# Reading a minibinder's interface with SlyA

The target is the transcriptional regulator SlyA from Planctomycetia, possibly a single domain of it: MLQYDFENSLGYWLTTTHQSYMRLFNERLAPHGITFRQAQLLGWLAIDGPMSQTELAARMLVEPPSLVGILDRAEQAKLIERRPCPNDRRVKQIHALPSAKKTWKQIAEVGREIRKQAMEGLTENEIRTLQRLLVKVRENVSPQTADTR

The starting design is a 67-residue minibinder: QISADDLQKEIEEELEKAIEELKKNGAPPEVIRQAEKLAALFQYNGAIDEEGQRLARRLMELLKKYQ

Structure prediction before any mutation:
Amino acid sequence: MLQYDFENSLGYWLTTTHQSYMRLFNERLAPHGITFRQAQLLGWLAIDGPMSQTELAARMLVEPPSLVGILDRAEQAKLIERRPCPNDRRVKQIHALPSAKKTWKQIAEVGREIRKQAMEGLTENEIRTLQRLLVKVRENVSPQTADTR
Amino acid sequence: QISADDLQKEIEEELEKAIEELKKNGAPPEVIRQAEKLAALFQYNGAIDEEGQRLARRLMELLKKYQ
């Protein structure tokens, strides 16, 4: 029987780190009734303002159909609404409702706590290097766009 | 001695007041949108983070321009 050394694989570490991070986020967000995907949704709306479903999916790095259920739940929870775009009424823009401001504060606090925990024992230089390396790796494995050229 | 949580809340309140003052002073919609973005990013970064502090200072600088 061959022994597999998954621990020498970058993909193993990326996958398991992501899974651990998401599990912790969801556990800490559960008392607030929020999933990690809803947290990403509200964060992008808070930072960049109203946008279409396609634009939001691009920011969240998910396919637009994957977002439908997340948006429906958020709308039922009175966190967002869909409004016709003034320039093209066939296009809907997603708007954060006032209740989403309180929700974003709760999400942001959880996010700060998790980042502090995740970065424990790392120097500032190590943190910057890790981010730089992850950005490069993500660029290498992402679909090509005109802006990356 | 002020805790990190107390500092966070104090700055949050100041930034909220600054945005309301920008609106009261008739700042252009794009400036108000920028201030809201800075405040949202401050929440993400936090008061003890160097980038969070920079974001808060930038928002207060926007207010000074539109007084």
């Amino acid at each position: 029987m061959l022994q597999y050394d998954f621990e020498n694989s970058l993909g193993y570490w990326l996958t398991t780190t992501h899974q651990s991070y998401m599990r912790l986020f969801n556990e800490r967000l559960a008392p607030h009734g929020i999933t990690f995907r809803q947290a990403q949704l509200l964060g992008w709306l808070a930072i960049d303002g109203p946008m279409s479903q396609t634009e939001l999916a691009a920011r969240m790095l998910v396919e637009p159909p994957s977002l439908v259920g997340i948006l429906d739940r958020a709308e039922q929870a009175k966190l967002i609404e869909r409004r016709p775009c003034p320039n093209d009424r066939r296009v809907k823009q997603i708007h954060a409702l006032p209740s989403a401001k309180k929700t974003w504060k709760q999400i942001a606090e959880v996010g700060r706590e998790i980042r502090k925990q995740a970065m424990e024992g790392l120097t500032e230089n190590e943190i910057r290097t890790l981010q730089r390396l992850l950005v490069k790796v993500r660029e290498n494995v992402s679909p090509q766009t005109a802006d990356t050229r | 001695q002020i805790s990190a949580d107390d500092l966070q809340k104090e700055i949050e309140e100041e930034l909220e007041k600054a945005i309301e003052e920008l609106k009261k002073n008739g700042a252009p919609p794009e400036v108000i949108r920028q201030a809201e973005k800075l405040a949202a990013l401050f929440q993400y970064n936090g008061a003890i983070d160097e980038e969070g502090q920079r974001l808060a200072r930038r928002l207060m600088e926007l207010l000074k321009k539109y007084q």

The site combines the target's Ala46, Ile47 and Asp48 with a helical stretch bearing Trp104, Lys105, Arg112 and Arg115. The binder's helix 2 runs across both parts, while helix 1 reaches Lys105 and Arg112. Every structure and outcome here is computed, and none rests on a binding measurement. Each trial makes one or more replacements in the current lead, the best design so far, and is compared with it.

## Where helices 1 and 2 meet the target

Trial 1 makes the replacement E16W in helix 1, which is predicted to impair binding. The binder's Glu16 forms a salt bridge with the target's Lys105, and a neutral indole ring cannot supply that charge. The variant has no reliable pose, so the lost bridge is only a likely cause.

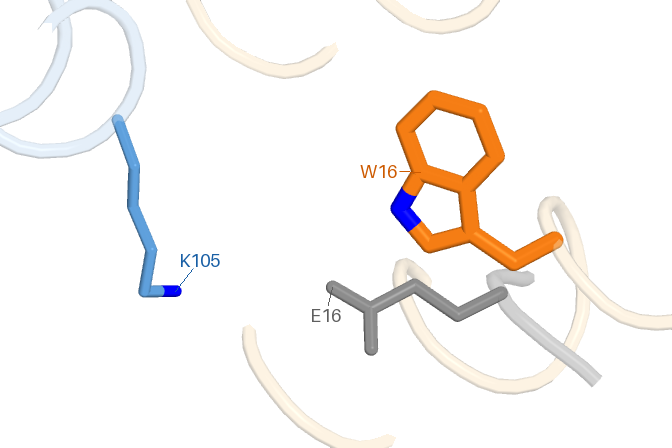
E16W beside the target's Lys105, with the old side chain in gray, the new one in orange and target residues in blue. Throughout, dashed lines are the polar contacts of just the one model drawn; the text counts only contacts that most of the models share.

Trial 2, A40E/Y44R in helix 2, is strongly disfavored by the calculation. The binder's Ala40 rests on the target's Ala46 and Ile47, and its Tyr44 lies against Trp104 and Arg115. Both become charged, and the binder is no longer placed with confidence. Glutamate may crowd a tight spot, and arginine may repel Arg115, but their effects cannot be separated.

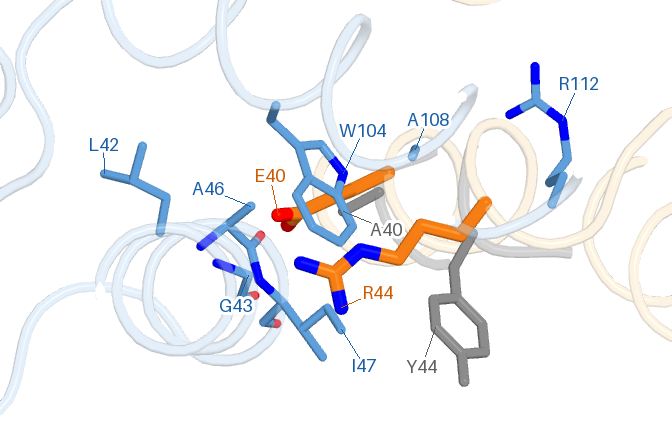
A40E/Y44R laid onto the earlier pose, near target residues including Ala46, Ile47, Trp104 and Arg112.

In trial 3, R33Q is predicted to be tolerated. The binder's Arg33 hydrogen-bonds to the backbone of the target's Ala46 and Ile47, whereas the shorter glutamine only grazes Asp48. Those bonds apparently add little, perhaps because water is an equally good partner. With no gain, Arg33 stays.

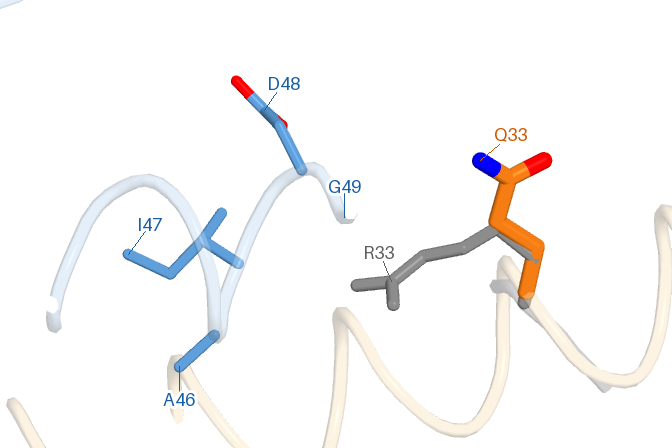
R33Q next to the target's Ala46, Ile47, Asp48 and Gly49.

Q43Y, in trial 4, leaves the prediction essentially unchanged. Like Gln43, the binder's new tyrosine hydrogen-bonds through its backbone to the target's Arg112, and it also leans on Trp104 and Lys105. The added contact brings no evident benefit, and the starting design remains the current lead.

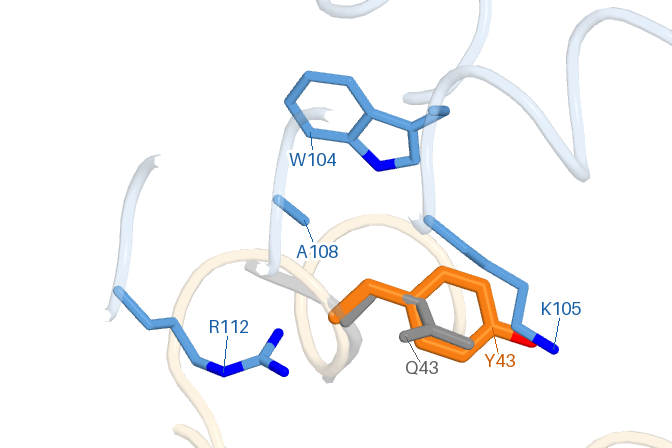
Q43Y with the target's Trp104, Lys105, Ala108 and Arg112.

Trial 5 introduces Y44W, which is predicted to improve binding. Tryptophan keeps tyrosine's contacts with the target's Trp104 and Arg115, including the backbone hydrogen bond, and extends to Phe25, Ala108 and Gly111. Alanine and glycine leave room on a helix surface, which the larger ring plausibly fills. Although the binder's Ala40 loses touch with the target's Ile47, this variant becomes the current lead.

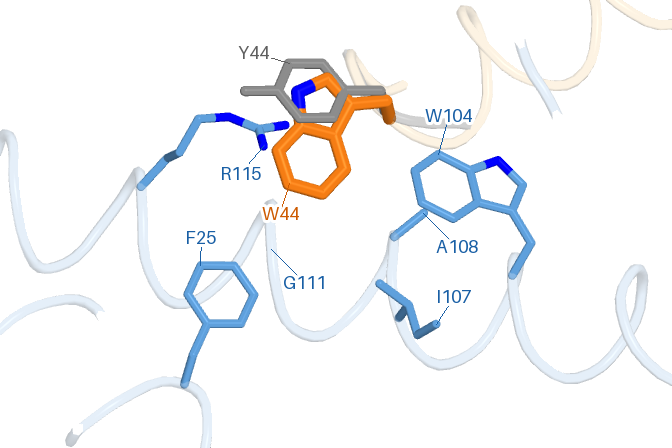
Y44W among the target's Phe25, Trp104, Ile107, Ala108, Gly111 and Arg115.

With E16D/Q43N, trial 6 comes out ahead in the prediction. Each replacement shortens a binder side chain by one methylene. Asp16 preserves the salt bridge with the target's Lys105. Asn43 keeps the backbone bond to Arg112 but gives up the contacts with Trp104 and Lys105 that Gln43 makes in the current lead. Shorter side chains may cost less flexibility to hold in place, but neither can be credited alone. Both are carried forward.

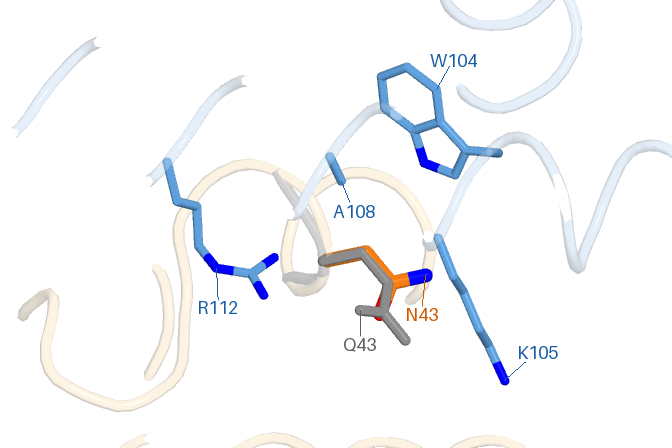
Q43N near the target's Trp104, Lys105, Ala108 and Arg112.

## Around the target's Ala46, Ile47 and Arg112

Trial 7 reverses a charge in helix 2 with E36K and is predicted to be severely damaging. The binder's Glu36 only brushes the target's Ala46, and the lysine variant finds no dependable pose. So light a contact does not explain the loss, though a positive charge may suit this lysine- and arginine-rich site poorly.

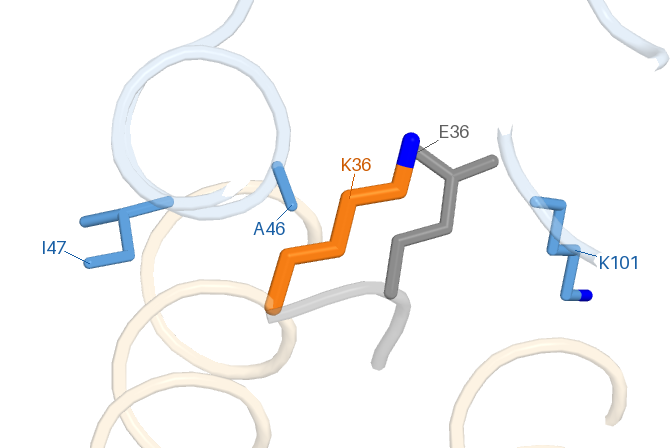
E36K with the target's Ala46, Ile47 and Lys101.

In trial 8, G46F falls far behind in the prediction. The binder's Gly46, in the loop after helix 2, scarcely meets the target's Arg112, while phenylalanine settles against it. The new contact does not account for the result. Glycine allows backbone angles that other residues resist, so the loop may need it to turn.

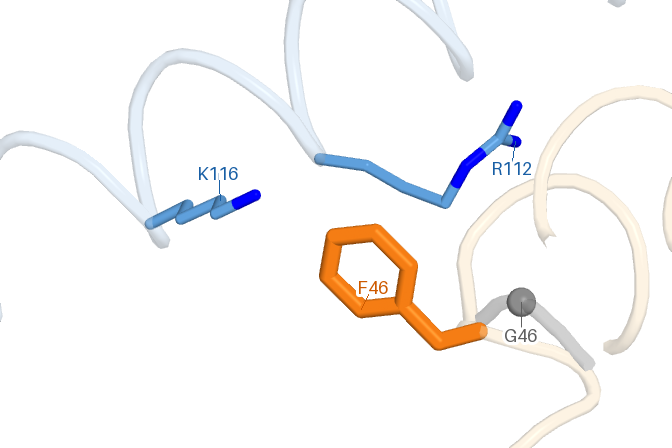
G46F beside the target's Arg112 and Lys116.

Trial 9, Q8D in helix 1, is predicted to diminish binding. The binder's Gln8 lies against the target's Arg112, and aspartate keeps that contact while adding a salt bridge. Elsewhere, the binder's Asn43 gains contact with the target's Trp104, but its Asp5 comes close to the target's Glu113. That repulsion, or aspartate's modest helix propensity, could outweigh the new bridge.

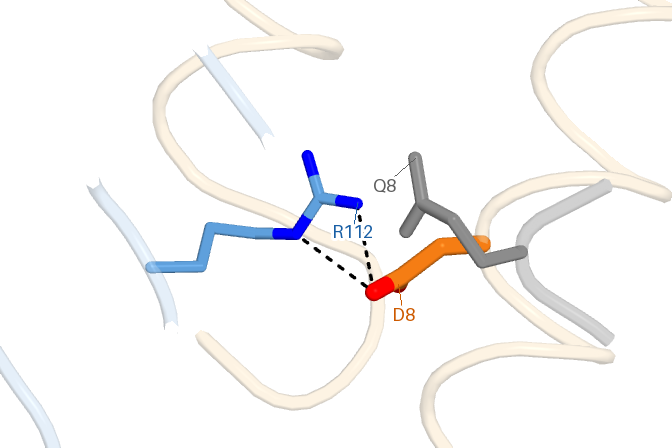
Q8D facing the target's Arg112.

Trial 10 restores tyrosine with W44Y, and the calculation disfavors it. The smaller ring still meets the target's Trp104 and Arg115 but no longer reaches Ala108 or Gly111. This mirrors trial 5 in a different background and supports the inference that covering those small residues matters. The binder keeps Trp44.

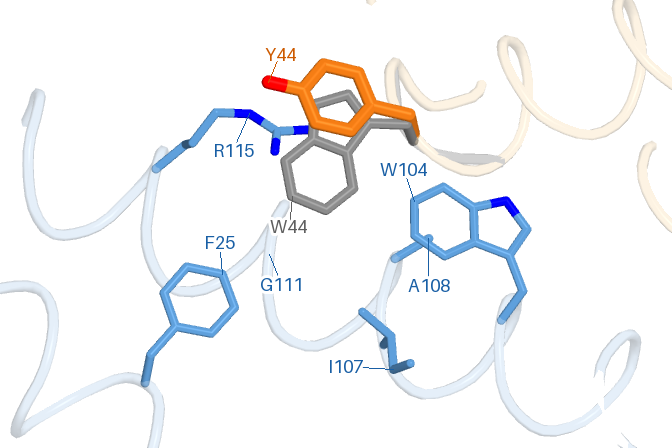
W44Y among the target's Phe25, Trp104, Ile107, Ala108, Gly111 and Arg115.

E12Q, the helix 1 replacement in trial 11, is predicted to impair binding. Both glutamate and glutamine make only glancing contact with the target's Lys105 and Arg112. Since the shape hardly changes, the likely loss is the negative charge, which can attract those residues without a close salt bridge.

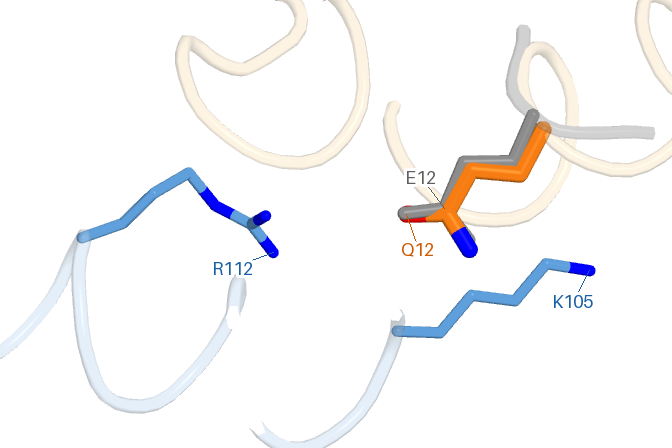
E12Q near the target's Lys105 and Arg112.

Trial 12 tests L41F in helix 2, which comes out behind in the prediction. The binder's leucine and its replacement both rest on the target's Ile47, so the contacts offer no explanation. A rigid, flat ring may fit this branched partner less well than leucine does.

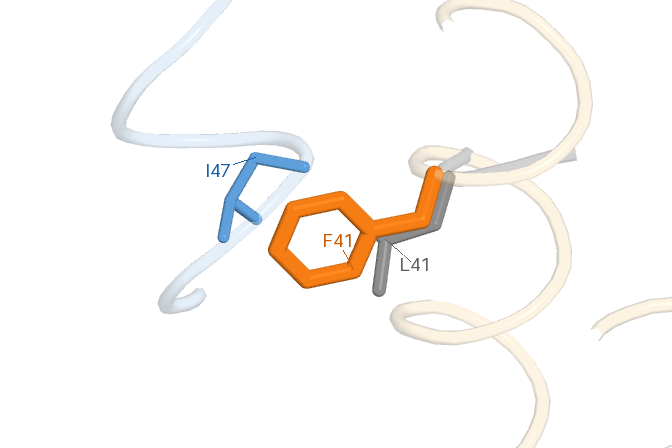
L41F against the target's Ile47.

In trial 13, E36I is heavily disfavored by the calculation. The binder's faint contact with the target's Ala46 gives way to an uncertain pose. Isoleucine is neutral, so repulsion cannot explain both this result and that of E36K. What they share is the loss of glutamate, suggesting that the acid itself is useful.

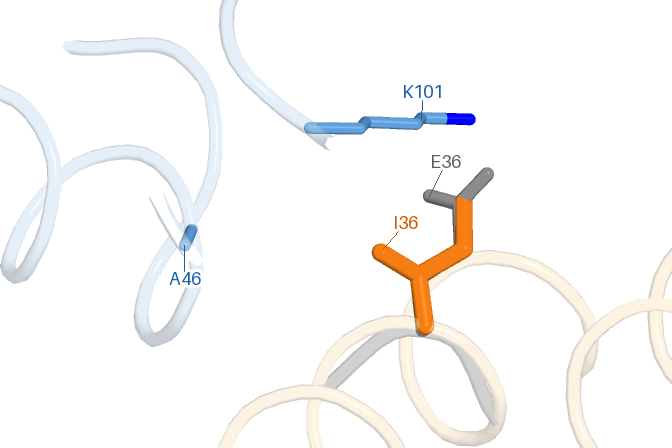
E36I laid onto the earlier pose, near the target's Ala46 and Lys101.

## The center, rim and outer surface

Trial 14 places A39D in helix 2 and is predicted to boost binding. The binder's Ala39 has no lasting contact with the target, whereas aspartate forms a salt bridge with Lys101. It adds a charge pair without giving up an existing contact, which probably explains the gain. Asp39 joins the current lead.

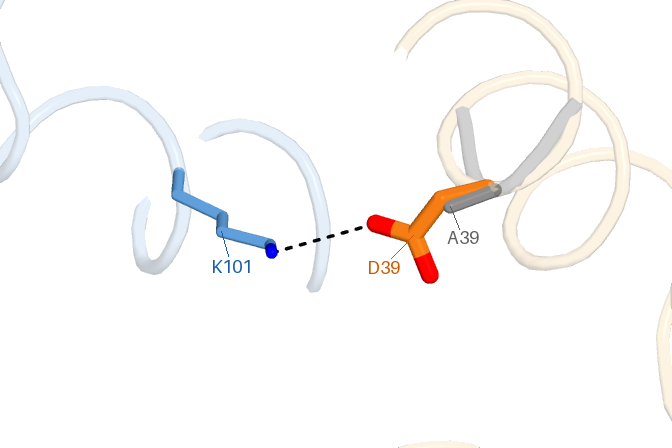
A39D facing the target's Lys101.

For E13D/R54E in trial 15, the calculation is indifferent. These binder positions, in helices 1 and 3, have no persistent target contact before or after. The binder's Trp44 loses its contact with the target's Phe25 at no apparent cost, hinting that this contact is secondary. Neither replacement is kept.

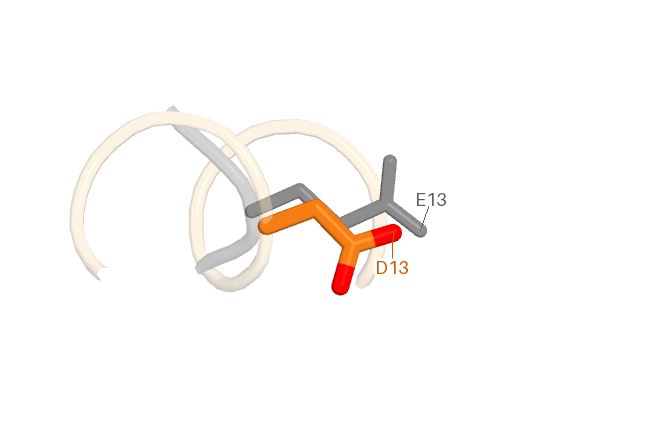
E13D, with no target residue close enough to draw.

Trial 16, E51F in helix 3, is predicted to be highly damaging. The binder's Glu51 makes no regular contact with the target, yet the variant cannot be positioned reliably. The contacts leave this unexplained, though a hydrophobic ring here might disturb the binder's fold or encourage competing poses.

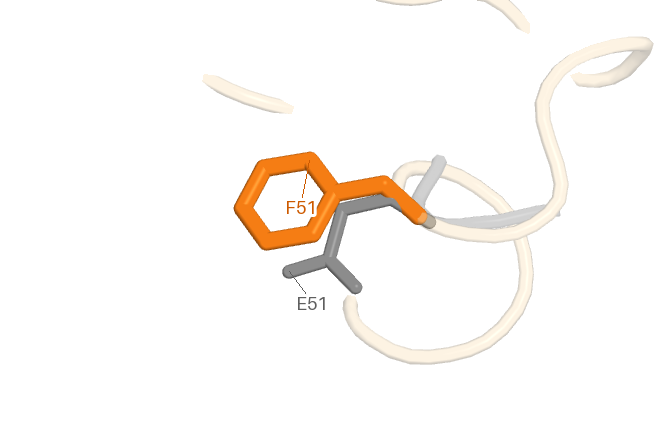
E51F laid onto the earlier pose, with no target residue close enough to draw.

Q34E, in trial 17, is predicted to be tolerated, with no gain. Neither side chain at this helix 2 position engages the target steadily. Extra negative charge seems to need a suitable location to help, and the binder retains Gln34.

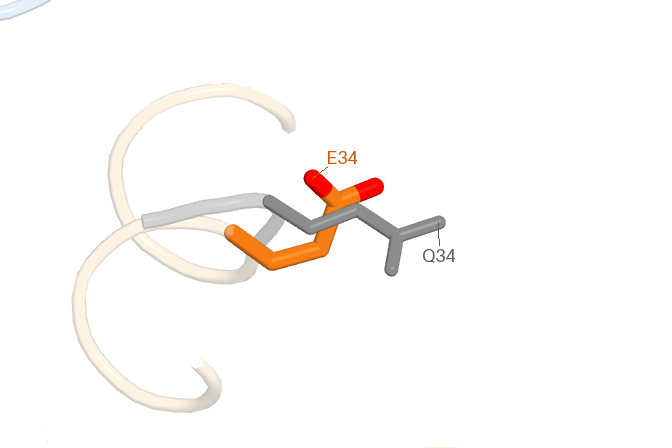
Q34E, with no target residue close enough to draw.

Trial 18 makes D16W, which is predicted to diminish binding sharply. In the current lead, the binder's Asp16 forms salt bridges with the target's Lys101 and Lys105, while tryptophan holds no stable contact. Together with trial 1, this points to a need for an acid here.

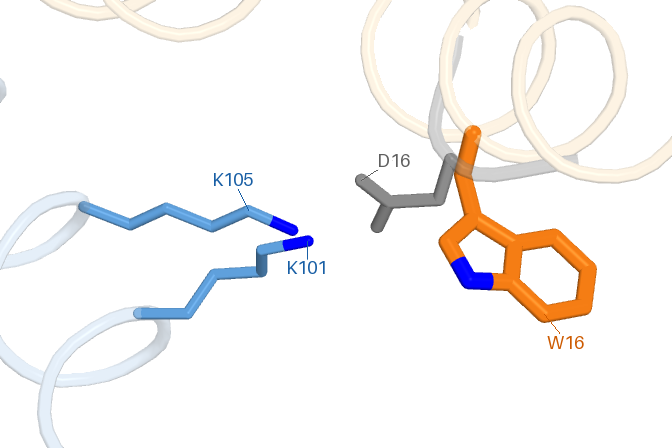
D16W beside the target's Lys101 and Lys105.

In trial 19, A40G comes out far behind in the prediction. The binder's backbone still hydrogen-bonds to the target's Trp104, but removing the methyl group ends the contact with Ala46. Glycine also tends to destabilize helices, so both a gap at the interface and a looser helix 2 may contribute.

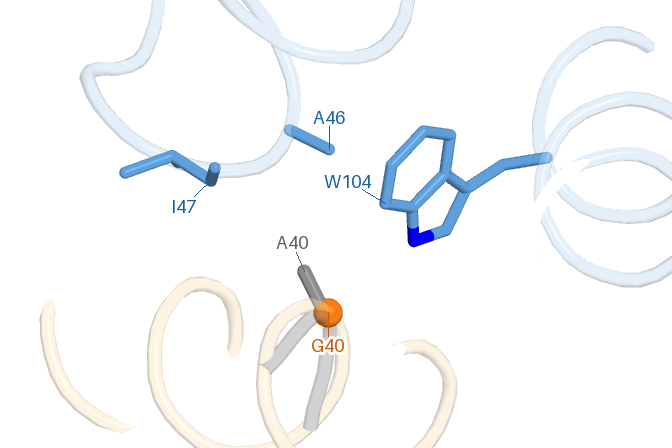
A40G with the target's Ala46, Ile47 and Trp104.

## What SlyA asks of a binder

The best design overall comes from trial 14 and carries E16D/A39D/Q43N/Y44W: QISADDLQKEIEEELDKAIEELKKNGAPPEVIRQAEKLDALFNWNGAIDEEGQRLARRLMELLKKYQ

It comes out far ahead of the starting design in the prediction, and its interface is modelled with confidence.

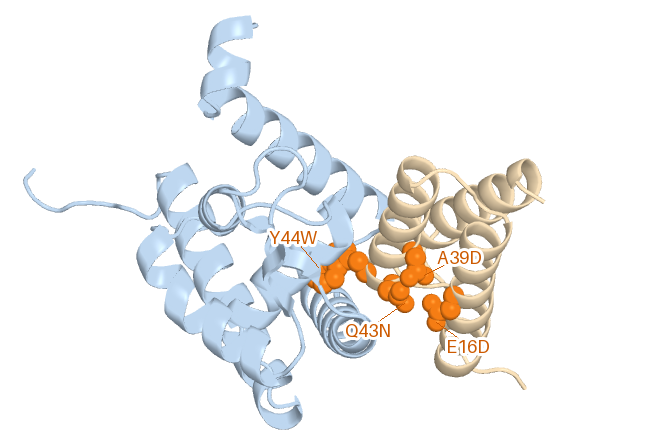
The whole final complex, with the target in pale blue, the binder in pale orange and the side chains that differ from the start as orange spheres.

The predictions favor a snug hydrophobic center on the binder's helix 2. Position 44 does best with tryptophan, which spans the target's Trp104, Ala108, Gly111 and Arg115. Position 40 suits alanine against the target's Ala46, and position 41 prefers leucine to phenylalanine against Ile47. Backbone hydrogen bonds from binder residues 40, 43 and 44 to the target's Trp104, Arg112 and Arg115, respectively, complete the center.

Around it, the predictions favor well-placed acids. The binder's Asp16 and Asp39 pair with the target's Lys101, and Asp16 also with Lys105, while Glu12 and Glu36 seem to matter despite their light contacts. Binder positions 33, 34 and 43 are more permissive.

The calculations argue against aromatic rings in place of the binder's Asp16, Gly46 or Glu51, against glycine at position 40, and against charging positions 40 and 44 together. They also prefer glutamine to aspartate at position 8, even though aspartate gains a salt bridge. A new contact appears to help only when the surrounding charges and the binder's own backbone can accommodate it.